Mutating a minibinder against a Planctomycetaceae protein

The target was a carboxypeptidase regulatory-like domain-containing protein from Planctomycetaceae.

Target sequence: MTAIFPIVLAGCGGSDDSYQGPTGTVSGIVKLDGSPLTEKANITFLSSEGFVATGQTDSSGNFTLTSKGSQQIPVGKYNVAVAPAAPAGASDDPSKYMDADGNTIEQEVIKTKIPASASNPGASGITKEVTEGEQKIEIELKS

Starting binder sequence: DELPYFIKYAKKLIKKILKILEERGYEEEFEEYIRVLKALLEYLKDVEEERKYEDEEEKDKRYKELRNLFDFLRFFNQGLKEYLKKKQ

Co-folded model of the target and the binder:
Amino acid sequence: MTAIFPIVLAGCGGSDDSYQGPTGTVSGIVKLDGSPLTEKANITFLSSEGFVATGQTDSSGNFTLTSKGSQQIPVGKYNVAVAPAAPAGASDDPSKYMDADGNTIEQEVIKTKIPASASNPGASGITKEVTEGEQKIEIELKS
Amino acid sequence: DELPYFIKYAKKLIKKILKILEERGYEEEFEEYIRVLKALLEYLKDVEEERKYEDEEEKDKRYKELRNLFDFLRFFNQGLKEYLKKKQ
């Protein structure tokens, strides 16, 4: 069950804009307990080859992934994380969230219906396969 | 240019998470995610090098991606702290 993520970045260093292999375009929907997620969430796909793709859900739970500004997502197996997005008007200044030594500055707990396990790799284990061509991926979360 | 600050804080946050997992003896339980977090550190090193050659449009797209990644890491860290409090 546990996916083994080789340390591709350490050995090759190349999984970015030089990628020449097959790609797909990925859209999808996030559901919570069978219903579309209505709060804004950040979706992160992380591959064992070091590819990173991200997206944000709309008010109907729909998202589209991009990687390095492109909708062409490298084919492969991805670990998926779903986290609540920052509230509207939240500061873009990282020093509001961490001090100069890298310690997190205490923040109000983000109130969310998204289960903590959805962004916690030790508890969730959500994986999805990106294949060549257009696809829709459904992410189901259980509270 | 705020991108170097986001990279700096993202790397520090990842390193703090890795330190917590390793000091608390969770290496086996979180093995897969420790590998992903280490890969993210290498990714951020690549971004630091690549940005030297990016134009302003490319840098703006990179900034948006890194801000989203930083938000994810903050929420992950919050959840991990809550998880570890319950384990004690």

All structures and effects on binding described here were computed, not measured in a laboratory.

The first variant carried A39→G in the binder's second helix. The starting design, which served as the parent, could not be placed reliably on the target, so A39 had no assignable partner. Following the mutation, predicted binding was essentially unaltered. The glycine only grazed target G50, and the mutation was not kept.

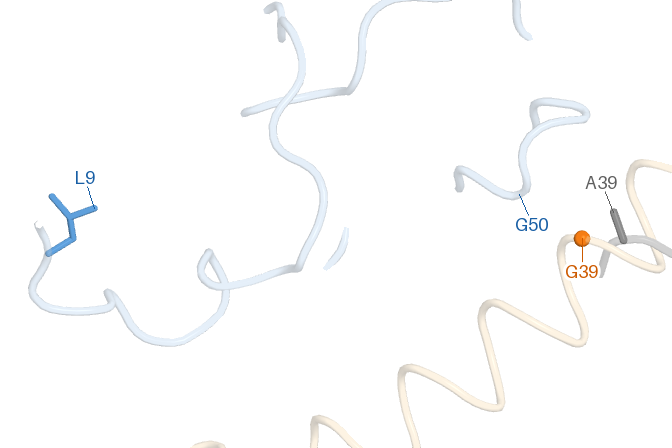
Binder mutation A39→G with target L9 and G50, showing the old side chain in gray, the new one in orange and target residues in blue. The close-ups each come from a single predicted structure, whose polar contacts are dashed; the discussion ignores those that don't recur across predictions.

In the third helix, K81→R exchanged a lysine with no defined contacts for another positive residue. Swapped into the parent, it made little difference to modelled binding. The arginine found no lasting partner on the target, and the lysine stayed.

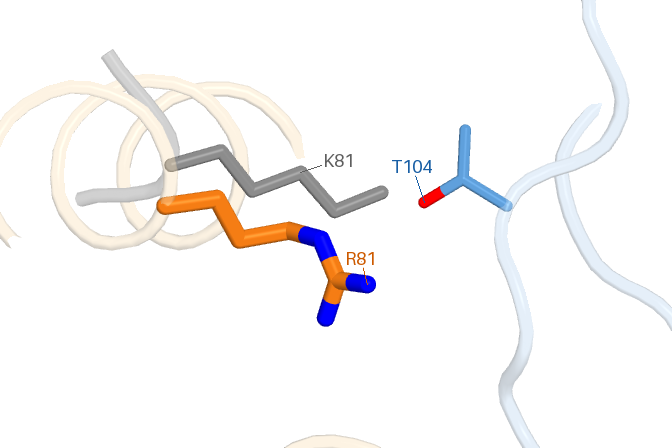
Binder mutation K81→R with target T104.

R35→G removed a long, charged side chain, also without known partners, from the second helix. The predicted outcome was no appreciable change in affinity. The binder still lacked a settled position on the target, and the parent was retained.

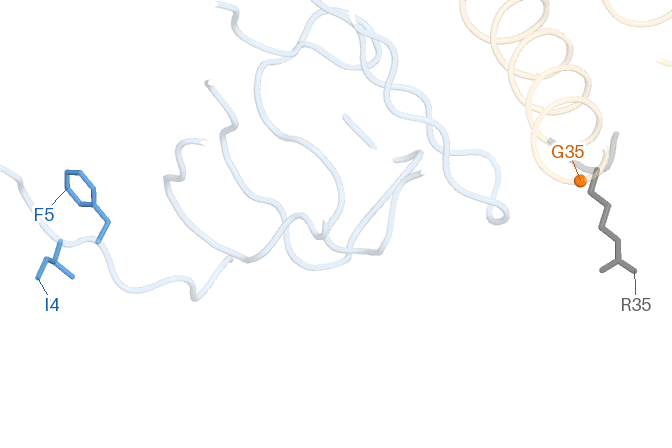
Binder mutation R35→G with target I4 and F5.

E65→N replaced a third-helix glutamate, whose contacts were likewise undefined, with a shorter, neutral amide. On balance, expected binding was unaffected. The asparagine formed hydrogen bonds to target T54 and T66, but these were apparently too little to matter, and it was not carried forward.

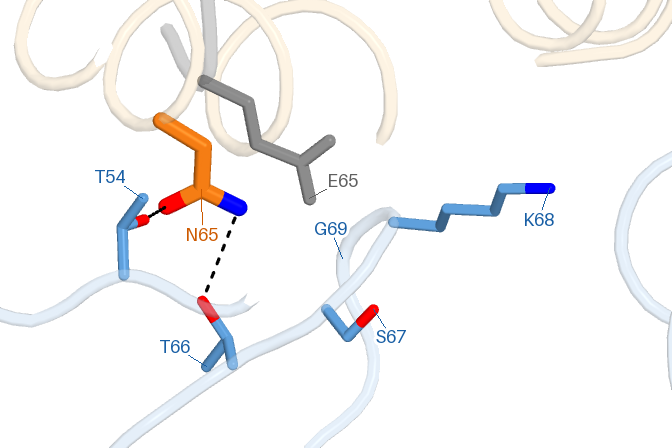
Binder mutation E65→N with target T54, T66, S67, K68 and G69.

R67→H altered a nearby arginine that had no established partner in the parent. After this mutation, computed binding remained about the same. The placement of the binder was still uncertain, so no contacts could be assigned to the histidine, and the arginine was kept.

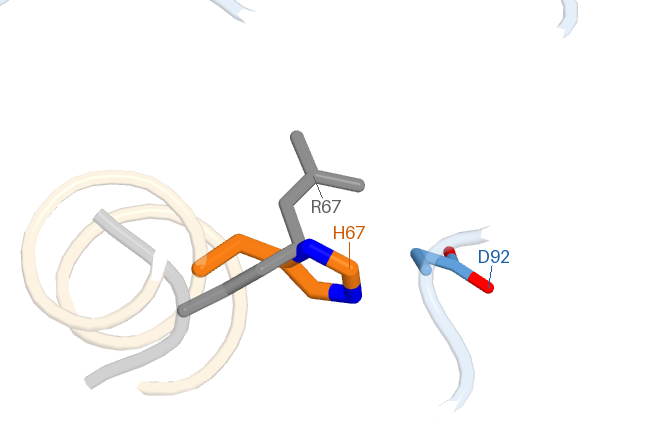
Binder mutation R67→H with target D92.

In the first helix, Y9→M put a flexible side chain in place of an aromatic ring with no defined contacts. Introduced into the parent, it left predicted binding much as it was. The methionine lay against target M98 and A100 without evident benefit, and the starting design remained the parent.

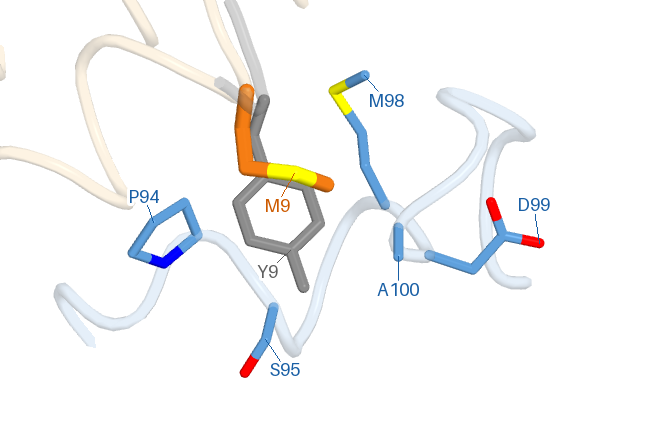
Binder mutation Y9→M with target P94, S95, M98, D99 and A100.

N68→R gave the third helix a long, positive side chain where the asparagine had no assignable partner. The predicted outcome was a large gain of affinity. The arginine packed against target N42, T54 and G55, all in strands, and made a hydrogen bond to T54. Its reach and its hydrogen bond donors probably helped anchor the helix on this surface. This variant became the parent.

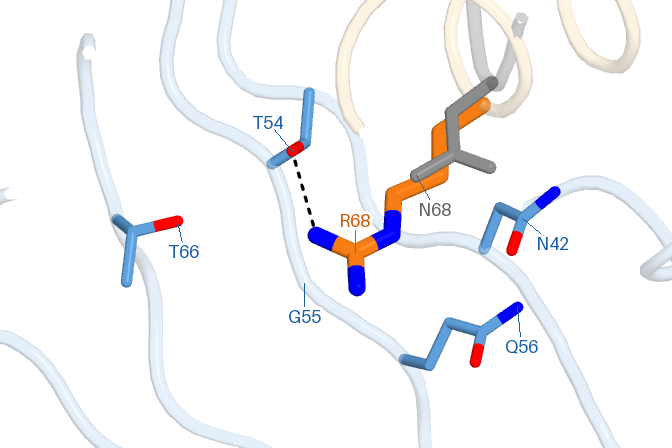
Binder mutation N68→R with target N42, T54, G55, Q56 and T66.

E50→H changed a second-helix glutamate that formed a salt bridge with target K68. The net result was much poorer modelled binding. The histidine held no steady contact, and binder A39, D71 and F72 lost interactions with target S48, A86 and S119, respectively. New hydrogen bonds from binder Y5 and K81 did not compensate. The charge pair likely helped position the binder as a whole, and E50 was retained.

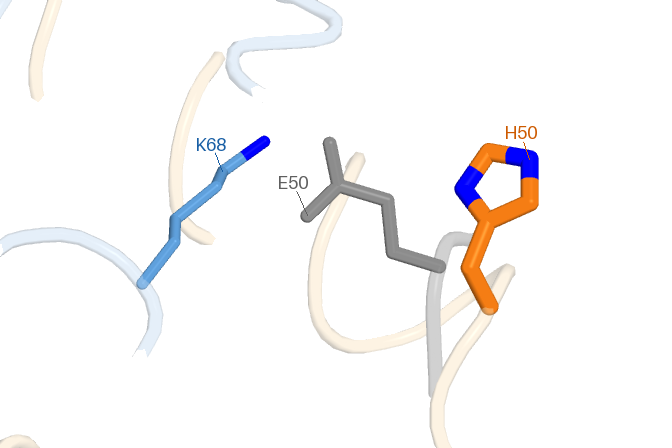
Binder mutation E50→H with target K68.

Near the start of the first helix, E2→H replaced a glutamate that only brushed target D92. Following the mutation, predicted binding was enhanced. The histidine hydrogen-bonded to the backbone of target D92 and packed against D92 and P94. Binder F6, E32 and D71 gained packing with target Y97, N79 and A86, respectively, although binder L13 left target M98. Exchanging a negative charge for a polar ring plausibly suited this acidic loop. The new parent carried E2→H/N68→R.

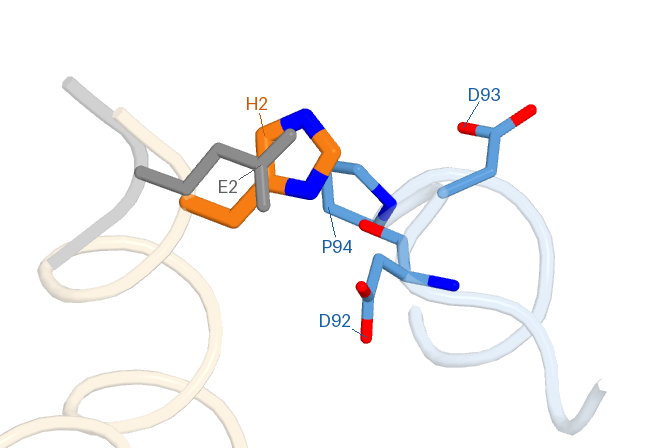
Binder mutation E2→H with target D92, D93 and P94.

Y9→F removed the hydroxyl from a first-helix tyrosine that now rested against target Y97, M98 and T104. Swapped into the parent, it impaired computed binding. The phenylalanine kept the same partners, while binder K12 lost its packing with target M98 and binder R67 gained a hydrogen bond to the backbone of target S91. These contacts did not clearly explain the loss. The tyrosine stayed.

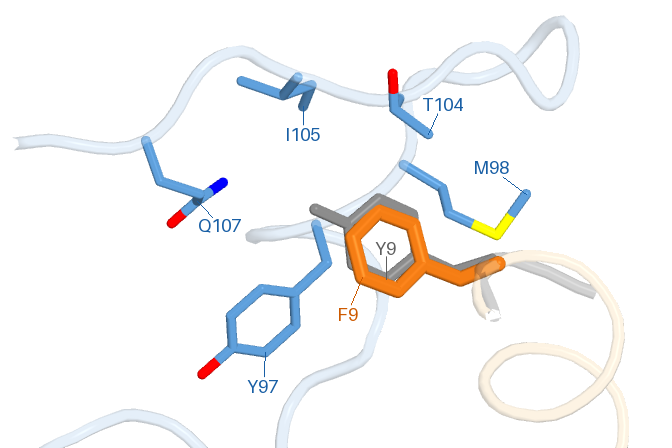
Binder mutation Y9→F with target Y97, M98, T104, I105 and Q107.

F6→V shrank a first-helix residue whose ring packed against target D92 and Y97. The predicted outcome was a large loss of affinity. The valine scarcely reached target P94, and binder H2 lost its hydrogen bond to target D92 and its packing with P94. Despite new contacts from binder L13, K16 and F70, the larger ring seemed necessary to seat the start of the helix against the loop. The mutation was discarded.

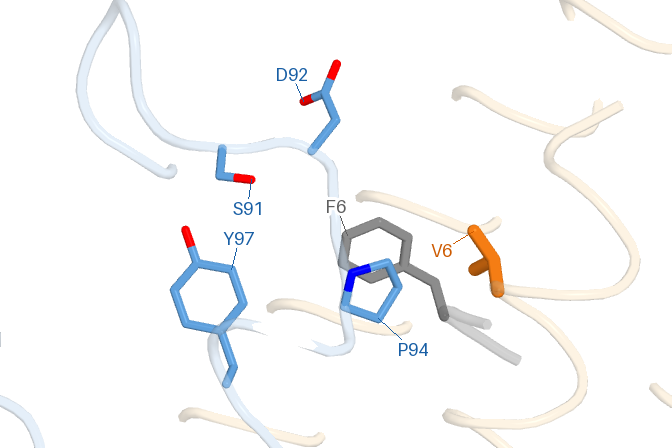
Binder mutation F6→V with target S91, D92, P94 and Y97.

In the second helix, Y43→M replaced a tyrosine that lay against target V52. Overall, expected binding was far poorer. The methionine made only glancing contact with target G50 and V52, and binder E32, R68 and D71 lost packing with target N79, G55 and A86, respectively. A broad, rigid ring probably covered this strand surface better than a flexible chain could. The parent was unchanged.

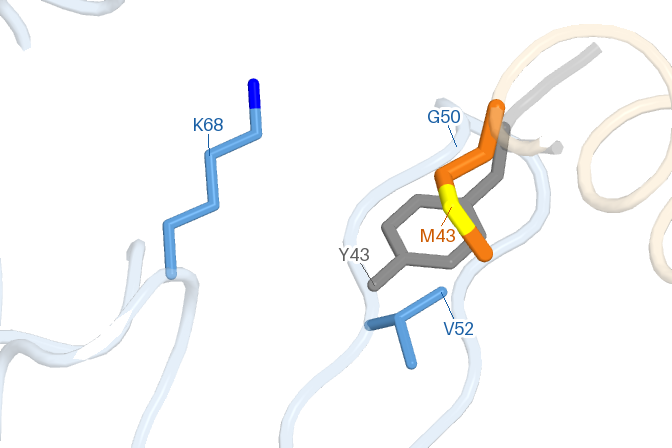
Binder mutation Y43→M with target G50, V52 and K68.

F75→Y added a hydroxyl to a third-helix ring nestled among target A83, P84, I110, T112, I114, P115, A116 and S119. With this mutation, predicted binding was sharply reduced. The tyrosine kept only A83, P84 and I110 as partners, and binder D71 lost its hydrogen bonds to target N42 and the A86 backbone. The largely nonpolar pocket likely could not accommodate the hydroxyl, displacing the ring and its neighbors. Phenylalanine was kept.

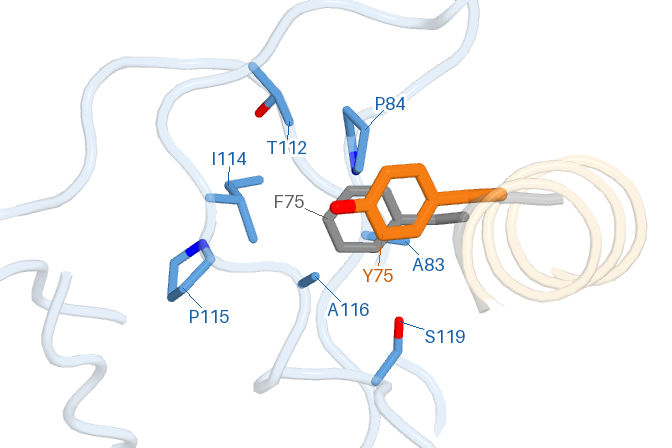
Binder mutation F75→Y with target A83, P84, T112, I114, P115, A116 and S119.

K12→L replaced a first-helix lysine that packed against target M98 and G102 and hydrogen-bonded to the G102 backbone. Placed in the parent, it severely weakened modelled binding. The leucine merely skimmed target M98, A100 and G102, and binder F6 lost contact with target Y97, though binder K16 gained contacts with target G102 and N103. Leucine presumably lacked both the length and the amino group needed to hold this loop, and it was not adopted.

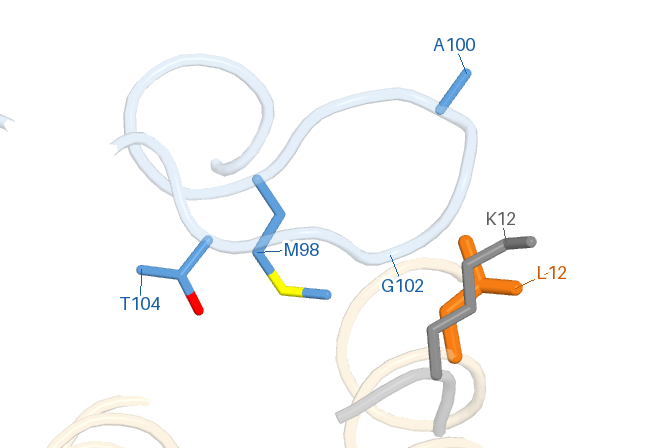
Binder mutation K12→L with target M98, A100, G102 and T104.

K64→E reversed the charge of a third-helix lysine that had no persistent contact with the target. The prediction was a large drop in affinity. The glutamate also found no partner, so direct contacts did not explain the result. The first helix did change its interactions, with binder H2 and F6 losing contacts while K12 and L13 gained others. Longer-range repulsion of the target's acidic loop was one possible cause. The lysine was retained.

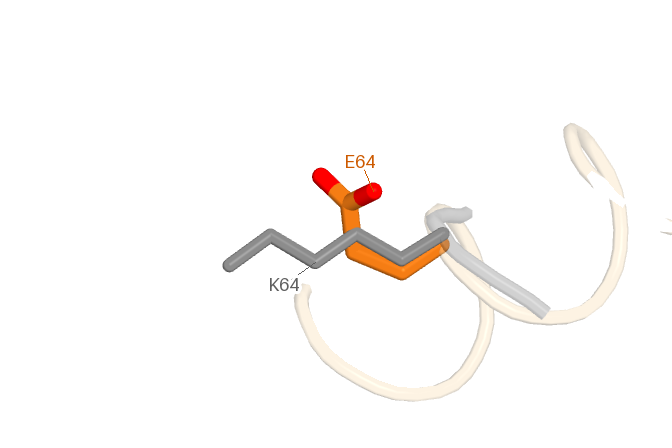
Binder mutation K64→E, with no target residue near enough to be drawn.

E32→A shortened a second-helix glutamate that both packed against and hydrogen-bonded to target N79. The upshot was poorer predicted binding. The alanine hardly touched N79, and no contacts changed elsewhere, suggesting a local cost from losing the hydrogen bond and packing. The parent kept its glutamate.

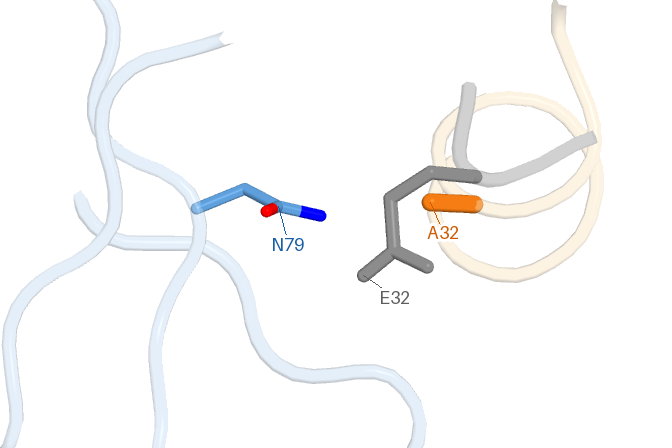
Binder mutation E32→A with target N79.

H2→D replaced the first-helix histidine that bonded to the backbone of target D92 and lay against D92 and P94. Following the mutation, computed binding was greatly reduced. The aspartate made no stable contact, and binder F6, K12 and D71 lost packing, although binder Y5 and Y9 found new partners. Both acidic residues tried at binder position 2 thus fared worse than histidine, consistent with repulsion by target D92 and D93 and the absence of the ring. The mutation was rejected.

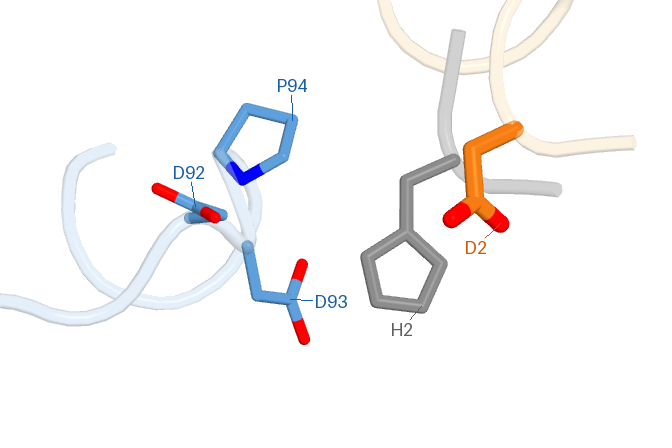
Binder mutation H2→D with target D92, D93 and P94.

The best design overall was E2→H/N68→R, which had a confidently modelled interface and was predicted to bind far better than the starting design.

Final binder sequence: DHLPYFIKYAKKLIKKILKILEERGYEEEFEEYIRVLKALLEYLKDVEEERKYEDEEEKDKRYKELRRLFDFLRFFNQGLKEYLKKKQ

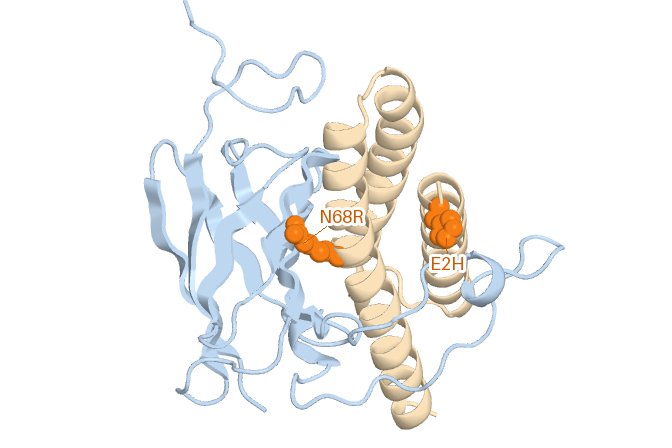
The final complex, with the target in pale blue, the binder in pale orange and the side chains introduced by E2→H/N68→R as orange spheres.

Taken together, the predictions favored a binder that engaged the target's strands, a nonpolar pocket and a long loop. On the strands, they favored a long, positive arginine at binder position 68 against target N42, T54 and G55, an aromatic tyrosine at 43 over target V52, and a hydrogen-bonding glutamate at 32 beside target N79. Nearby, they favored a glutamate at binder position 50 to pair with target K68. In the pocket lined by target A83, P84, I110 and I114, the preference was for phenylalanine at binder position 75, without an added hydroxyl.

Along the target stretch from D92 to T104, the predictions favored histidine at binder position 2, a large aromatic ring at 6, tyrosine over phenylalanine at 9, and a lysine at 12 able to bond to the target backbone. They argued against negative charge at binder positions 2 and 64, against replacing the rings at 6 and 43 with smaller or more flexible side chains, and against giving up the polar interactions at 12, 32 and 50.